Side-chain choices in a minibinder for Helicobacter ClpS

The target is ClpS from Helicobacter, an adapter protein of the ATP-dependent Clp protease.

Target sequence: MPKQNQIENATETLEKLQEPIRYKVILLNDDYTTQDFVIEILQKVFHKGFEESLNLMLQIHHNGRGMCGIYPYDIAETKAMQVRKMAKEKQFPLRAILEKI

Starting minibinder, 83 residues: GMTKEELAEKMLKLLDELEKEAEESKLEIEARVFKMMQEEVKEGTKAKMELIVDVLEVMMPKFLESMKPKIKEVIKLAKEHAA

Modelled complex:
Amino acid sequence: MPKQNQIENATETLEKLQEPIRYKVILLNDDYTTQDFVIEILQKVFHKGFEESLNLMLQIHHNGRGMCGIYPYDIAETKAMQVRKMAKEKQFPLRAILEKI
Amino acid sequence: GMTKEELAEKMLKLLDELEKEAEESKLEIEARVFKMMQEEVKEGTKAKMELIVDVLEVMMPKFLESMKPKIKEVIKLAKEHAA
Repeated sequence: MPKQNQIENATETLEKLQEPIRYKVILLNDDYTTQDFVIEILQKVFHKGFEESLNLMLQIHHNGRGMCGIYPYDIAETKAMQVRKMAKEKQFPLRAILEKI
Repeated sequence: GMTKEELAEKMLKLLDELEKEAEESKLEIEARVFKMMQEEVKEGTKAKMELIVDVLEVMMPKFLESMKPKIKEVIKLAKEHAA
């Protein structure tokens, strides 16, 4: 391990060079959220094209979950909050979760 | 049986009607689905027919009841086209 002074300098340098920790934002399937709403979320929150949104909606439906994007934590949490807000407004139980890469 | 061209022609007519019905009912996502499927039918590949069937079956519970007979006919024709 580096000496004390080198540890402090190296830690500061590594923090400046260290890439942000990235998170997957994942939508979870449920029996109550309508599929048109899932497509809307994918387009409006995750900026997916319409065809990509249809394919991802199918993946979520068939596999129980789908990865919507990969972002630094603050952006990933903002997107998950946007999903939760839009779902709550429509009284849908749609869940968005974060998974660390 | 019907040729792939005859199947496509019937599917396009039904999808055009469904698109207009969805637009009149202000169902934007559904109208876009039906419009996109018209382009997929024109392309006519087995993969595109299978995509049409999968999307329509997954979305079936939430379509308007008045649309379901036409949607079920599109599914039948797409399966025949893909066979």

The target site is mostly helical, spanning Thr34 to His62 and mixing nonpolar, polar and acidic side chains. The binder faces it with helices 2 and 3. All structures and outcomes here are computed rather than measured. Each mutant is made from, and compared with, the best design so far, called the template.

Problem. In binder helix 3, Lys48 forms a salt bridge with target Glu51, while Asp54 touches target Leu58 and hydrogen-bonds to His62. What does K48M/D54I do?

Solution. It ranks far lower, with no reliably placed complex. Neither nonpolar replacement can make the original polar bond, a plausible cause.

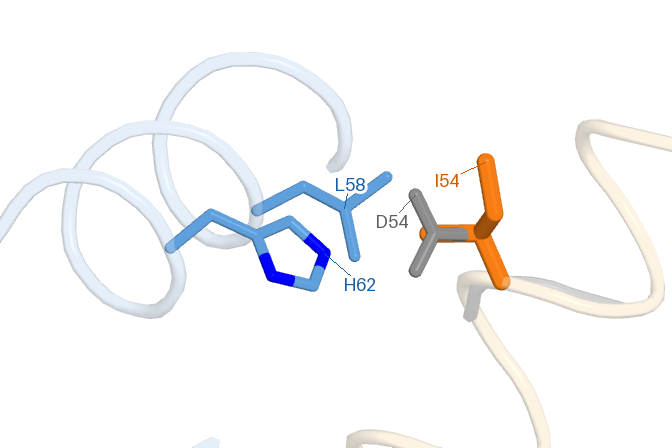
D54I overlaid on the template pose near target Leu58 and His62, with the old side chain gray, the new orange and target residues blue. Here and below, any dashes link polar atoms that lie close in one sampled model; some don't hold up in repeat predictions, and the text doesn't count them.

Problem. Binder Val33, in helix 2, rests against target Phe50, and binder Met59, in helix 3, against target Met57. How does V33M/M59L fare?

Solution. It is a much poorer predicted binder, and its placement is uncertain. Both positions stay nonpolar, so shape may matter.

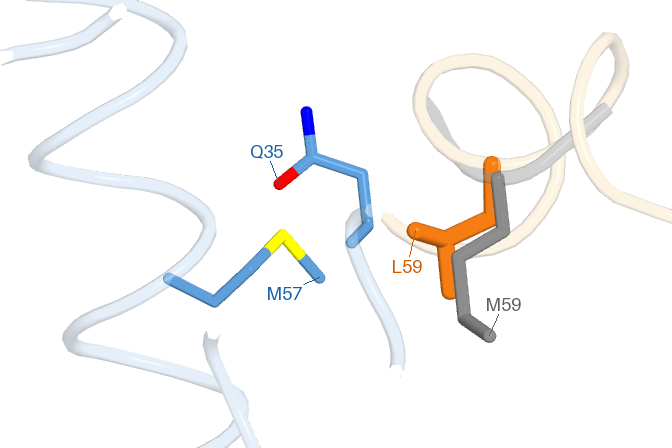
M59L overlaid on the template pose near target Gln35 and Met57.

Problem. In binder helix 2, Met36 touches target Phe50 and Leu54, and Glu40 lies near target Glu51. What follows from M36T/E40M?

Solution. The mutant ranks far higher and becomes the template. Thr36 keeps the contact with target Phe50, and Met40 lies against target Glu51. Binder Leu51 gains target Glu51 and Asn55, and binder Val55 gains target Leu54. Less charge repulsion and less bulk may let the helices settle closer, though neither mutation is tested alone.

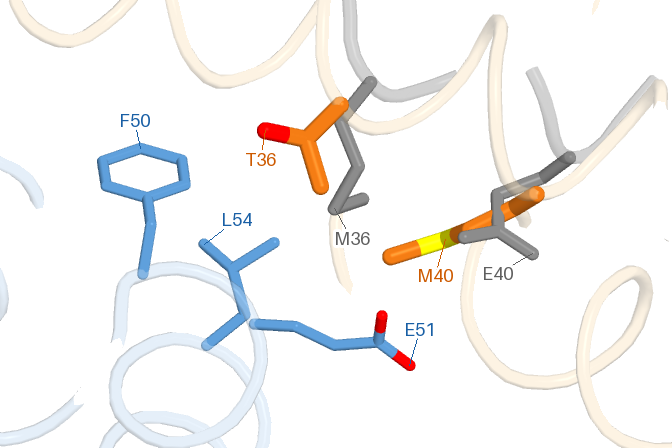
M36T/E40M with target Phe50, Glu51 and Leu54.

Problem. Binder Glu30, in helix 2, sits near the like-charged target Asp36, and binder Asp54 bonds to target His62. Does E30N/D54W help or hurt?

Solution. It is expected to hurt greatly, and no dependable pose emerges. Tryptophan's bulk and the loss of aspartate may outweigh any relief of repulsion.

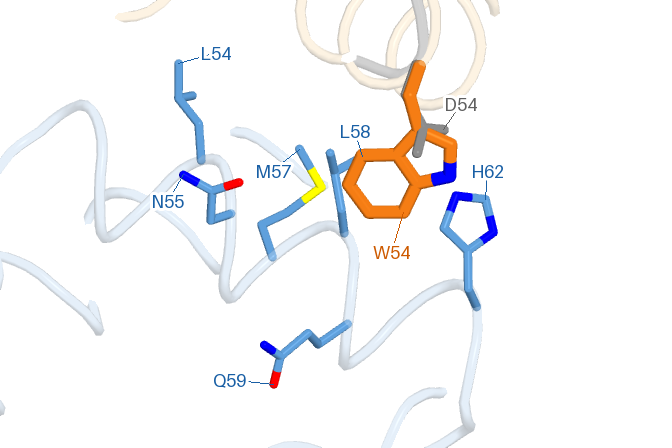
D54W overlaid on the template pose, with target residues including Leu58 and His62.

Problem. In binder helix 2, Ile29 touches target Asp36, Ile39 and Phe50, and Arg32 meets the same Phe50. What about I29E/R32E?

Solution. The pair is predicted to be very damaging, leaving the docking unresolved. Glutamate at 29 would bring charge to a partly nonpolar patch beside an acid, a likely problem.

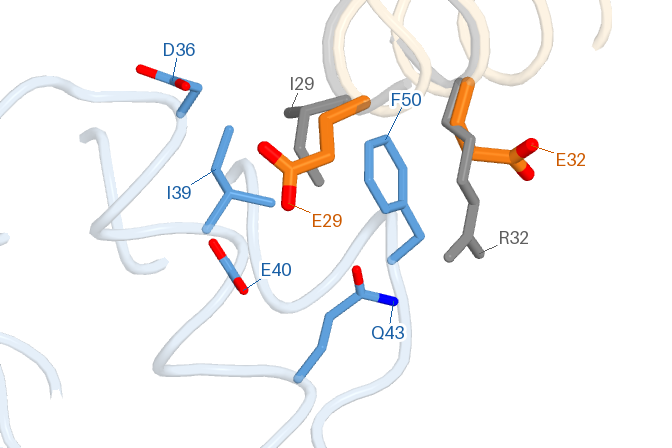
I29E/R32E overlaid on the template pose, with target residues including Asp36, Ile39 and Phe50.

Problem. Binder Lys48 pairs with target Glu51, and binder Met59 now touches target Gln35, Ile39 and Met57. Where does K48H/M59W rank?

Solution. Far lower, without a trustworthy pose. Mostly neutral histidine probably replaces lysine poorly, and tryptophan may not fit where flexible methionine does.

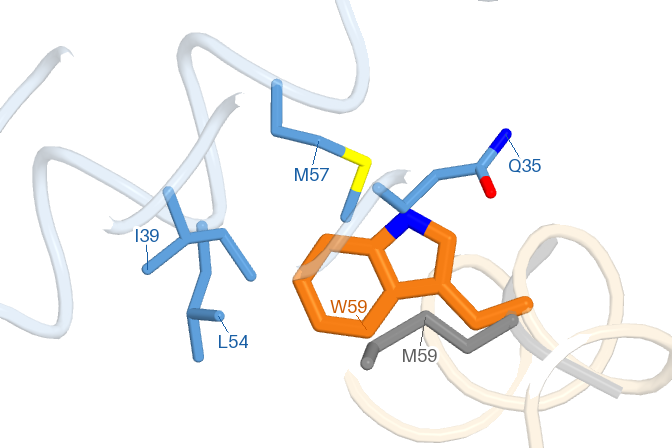
M59W overlaid on the template pose near target Gln35, Ile39, Leu54 and Met57.

Problem. Binder Leu51 touches target Glu51 and Asn55, while binder Met59 reaches target Ile39 and Met57. How does L51H/M59I compare?

Solution. This is a far poorer predicted binder, with no settled placement. Polarity at 51 or branching at 59 could disturb the packing.

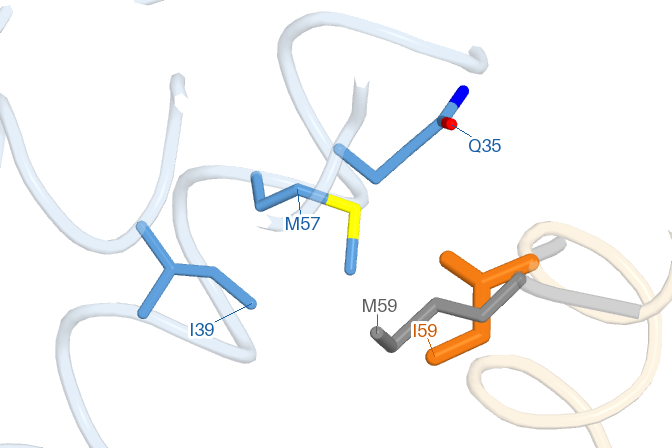
M59I overlaid on the template pose near target Gln35, Ile39 and Met57.

Problem. Binder Arg32 leans on target Phe50, and binder Asp54 on target Leu58 and His62. What does R32M/D54V bring?

Solution. It ranks lower. Met32 retains target Phe50, and binder Met59 gains target Asp36, but Val54 keeps only target Leu58. The lost hydrogen bond is a likely cost.

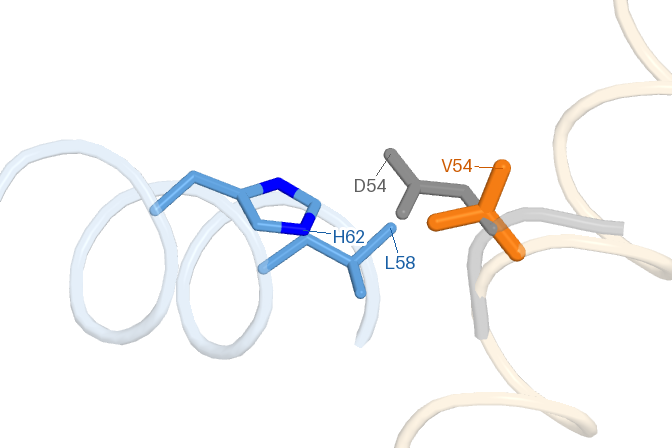
D54V with target Leu58 and His62.

Problem. Binder Ile29 contacts target Asp36, Ile39 and Phe50, and binder Val58, in helix 3, contacts target Gln35, Leu58 and His61. What happens with I29N/V58L?

Solution. It is expected to hurt badly. Asn29 hydrogen-bonds to target Asp36 but loses both nonpolar partners. The new leucine makes a backbone hydrogen bond with target Gln35, and binder Lys62 pairs with target Asp36, while binder Asp54 loses its bond to target His62. The new polar contacts apparently do not repay the losses.

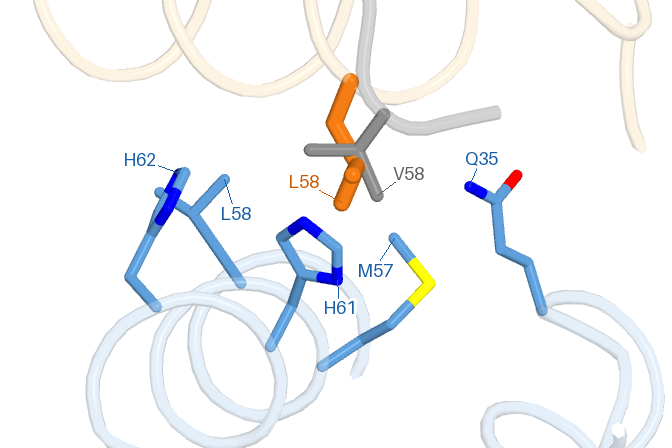
V58L with target Gln35, Met57, Leu58, His61 and His62.

Problem. Binder Thr36 touches target Phe50, and binder Val58 sits among target Gln35, Leu58 and His61. How does T36R/V58F do?

Solution. The mutant ranks far lower and cannot be placed with confidence. Both side chains grow, which suggests crowding.

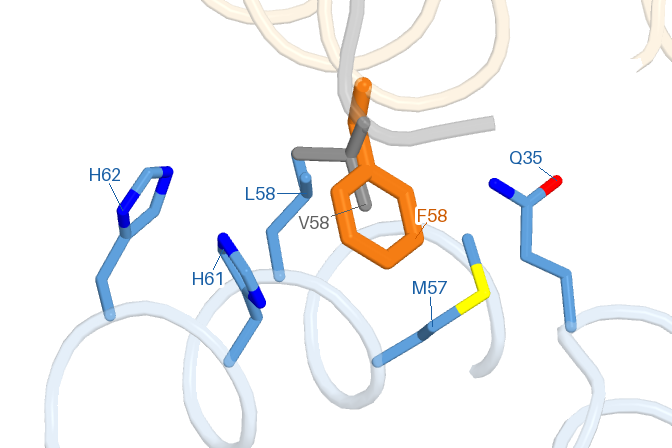
V58F with target Gln35, Met57, Leu58, His61 and His62.

Problem. Binder Val55 meets target Leu54 and Leu58, and binder Met59 meets target Gln35, Ile39 and Met57. What is the effect of V55F/M59E?

Solution. It is predicted to be severely damaging, with no reliable pose. A large ring and a charge may each disrupt this largely nonpolar patch.

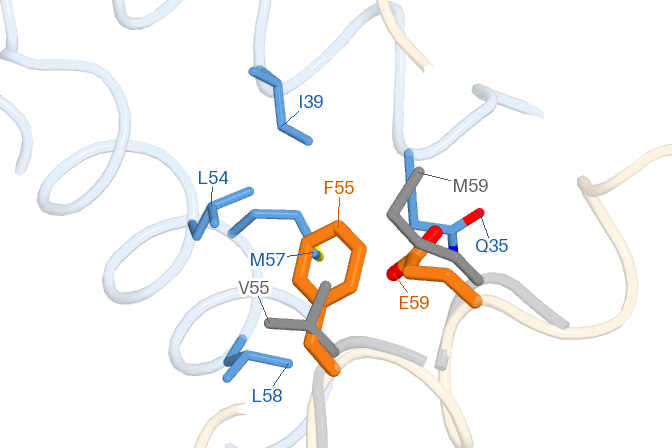
V55F/M59E overlaid on the template pose near target Gln35, Ile39, Leu54, Met57 and Leu58.

Problem. Binder Arg32 contacts target Phe50, and binder Asp54 bonds to target His62. Where does R32F/D54L land?

Solution. It ranks much lower, and its docking is unclear. Losing aspartate is again a suspect, although the new ring may contribute.

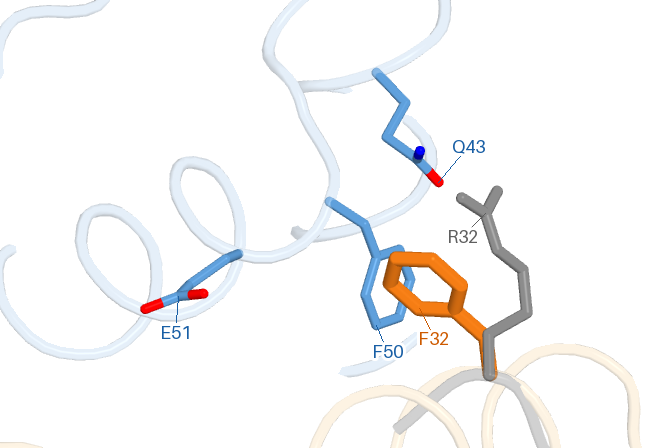
R32F overlaid on the template pose near target Gln43, Phe50 and Glu51.

Problem. Binder Met60, in helix 3, and His81, in helix 4, make no lasting contact with the target. Does M60F/H81K matter?

Solution. It gives a poorer predicted binder. Neither new residue engages the target, yet binder Leu51, Val55 and Lys62 lose contacts while Met59 gains target Asp36. Direct contacts do not explain this, so the effect may be indirect.

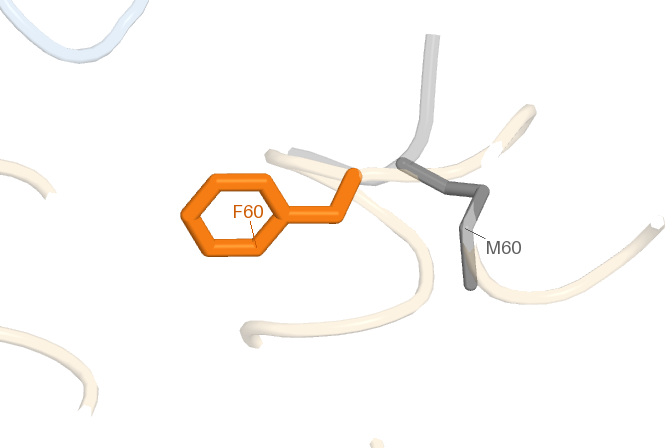
M60F, with no target residue near enough to draw.

Problem. Binder Lys48 and Asp54 bond to target Glu51 and His62, respectively. What does K48T/D54S do?

Solution. It ranks far lower. Thr48 has no stable target partner, and Ser54 touches only target Leu58. Polarity alone seems insufficient without the original reach and charge.

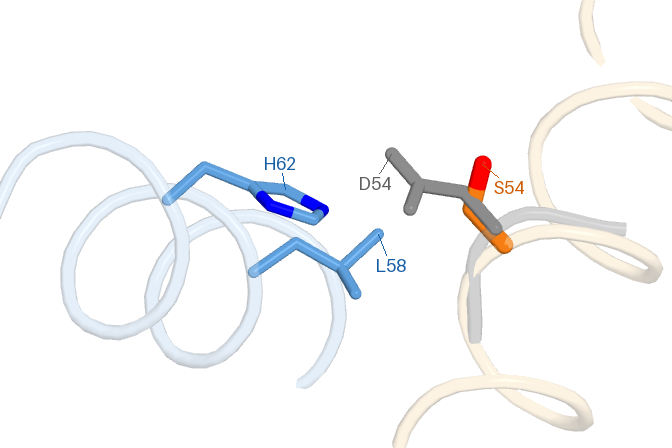
D54S with target Leu58 and His62.

Problem. Binder Leu51 lies against target Glu51 and Asn55, and binder Met59 against target Gln35, Ile39 and Met57. What about L51M/M59N?

Solution. The mutations are expected to hurt greatly, and no convincing pose results. Short, polar asparagine may fail to replace methionine's packing, though position 51 could share the blame.

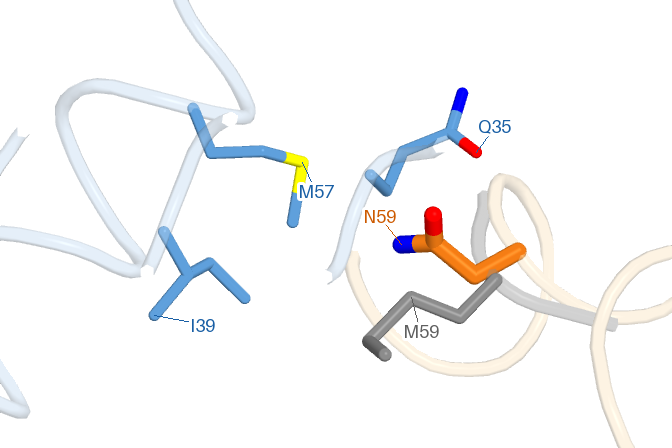
M59N overlaid on the template pose near target Gln35, Ile39 and Met57.

Problem. Binder Arg32 touches target Phe50, and binder Lys62, in helix 3, touches the target's loop residue Thr34. How does R32V/K62Y fare?

Solution. It ranks lower. Val32 keeps target Phe50, and Tyr62 adds target Gln35. Binder Glu28 gains a salt bridge with target Lys44, but binder Val33 trades target Phe50 for Leu54, and target Glu51 meets binder Thr36 instead of Met40. Helix 2 may be seated less favorably.

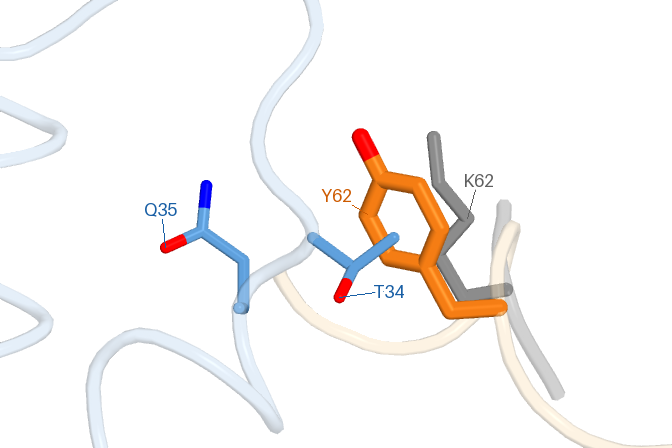
K62Y with target Thr34 and Gln35.

Problem. With binder Arg32 on target Phe50 and binder Lys62 on target Thr34, what follows from R32E/K62E?

Solution. This is a better predicted binder and becomes the template. Glu32 still touches target Phe50. Glu62 meets target Thr34 and Gln35 and hydrogen-bonds to the backbone of target Gln35 and Asp36, while binder Glu30 and Met59 gain contact with that aspartate. Backbone NH groups at the start of a helix suit a carboxylate, which may outweigh the nearby like charge. R32E also appears in I29E/R32E, pointing to I29E as the likelier liability there.

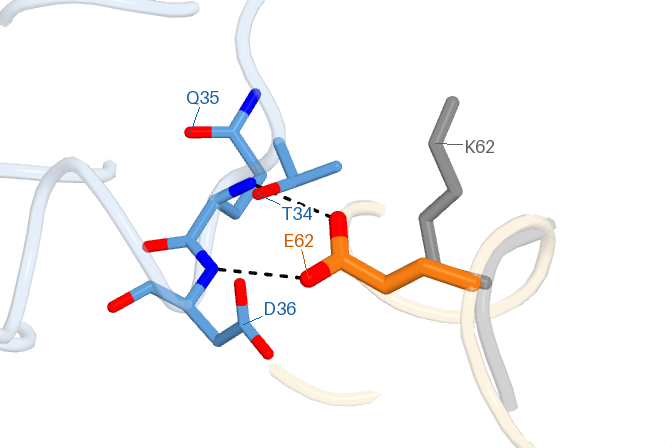
K62E with target Thr34, Gln35 and Asp36.

The best design overall carries R32E/M36T/E40M/K62E. It ranks far higher than the start, and its interface is confidently predicted.

Final sequence: GMTKEELAEKMLKLLDELEKEAEESKLEIEAEVFKTMQEMVKEGTKAKMELIVDVLEVMMPEFLESMKPKIKEVIKLAKEHAA

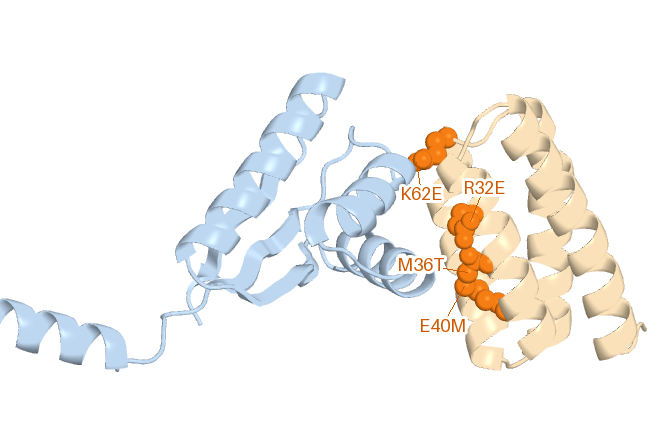
The final complex, with the target pale blue, the binder pale orange and side chains that differ from the start as orange spheres.

On binder helix 2, the predictions favor nonpolar Ile29 against target Ile39 and Phe50, compact Val33 and Thr36 beside that ring, and uncharged Met40 by target Glu51. Position 32 keeps its contact with several kinds of side chain, including glutamate.

On binder helix 3, they favor Lys48 for target Glu51, Asp54 for target His62, and Glu62 for the target backbone at Gln35 and Asp36, with binder Leu51, Val55, Val58 and Met59 supplying nonpolar packing. Every mutant replacing Lys48, Asp54 or Met59 ranks lower, although paired mutations leave individual roles inferred. The predictions argue against added bulk at 55 and 58, polar groups at 29 and 59, and trading the salt bridge or the histidine hydrogen bond for more nonpolar surface.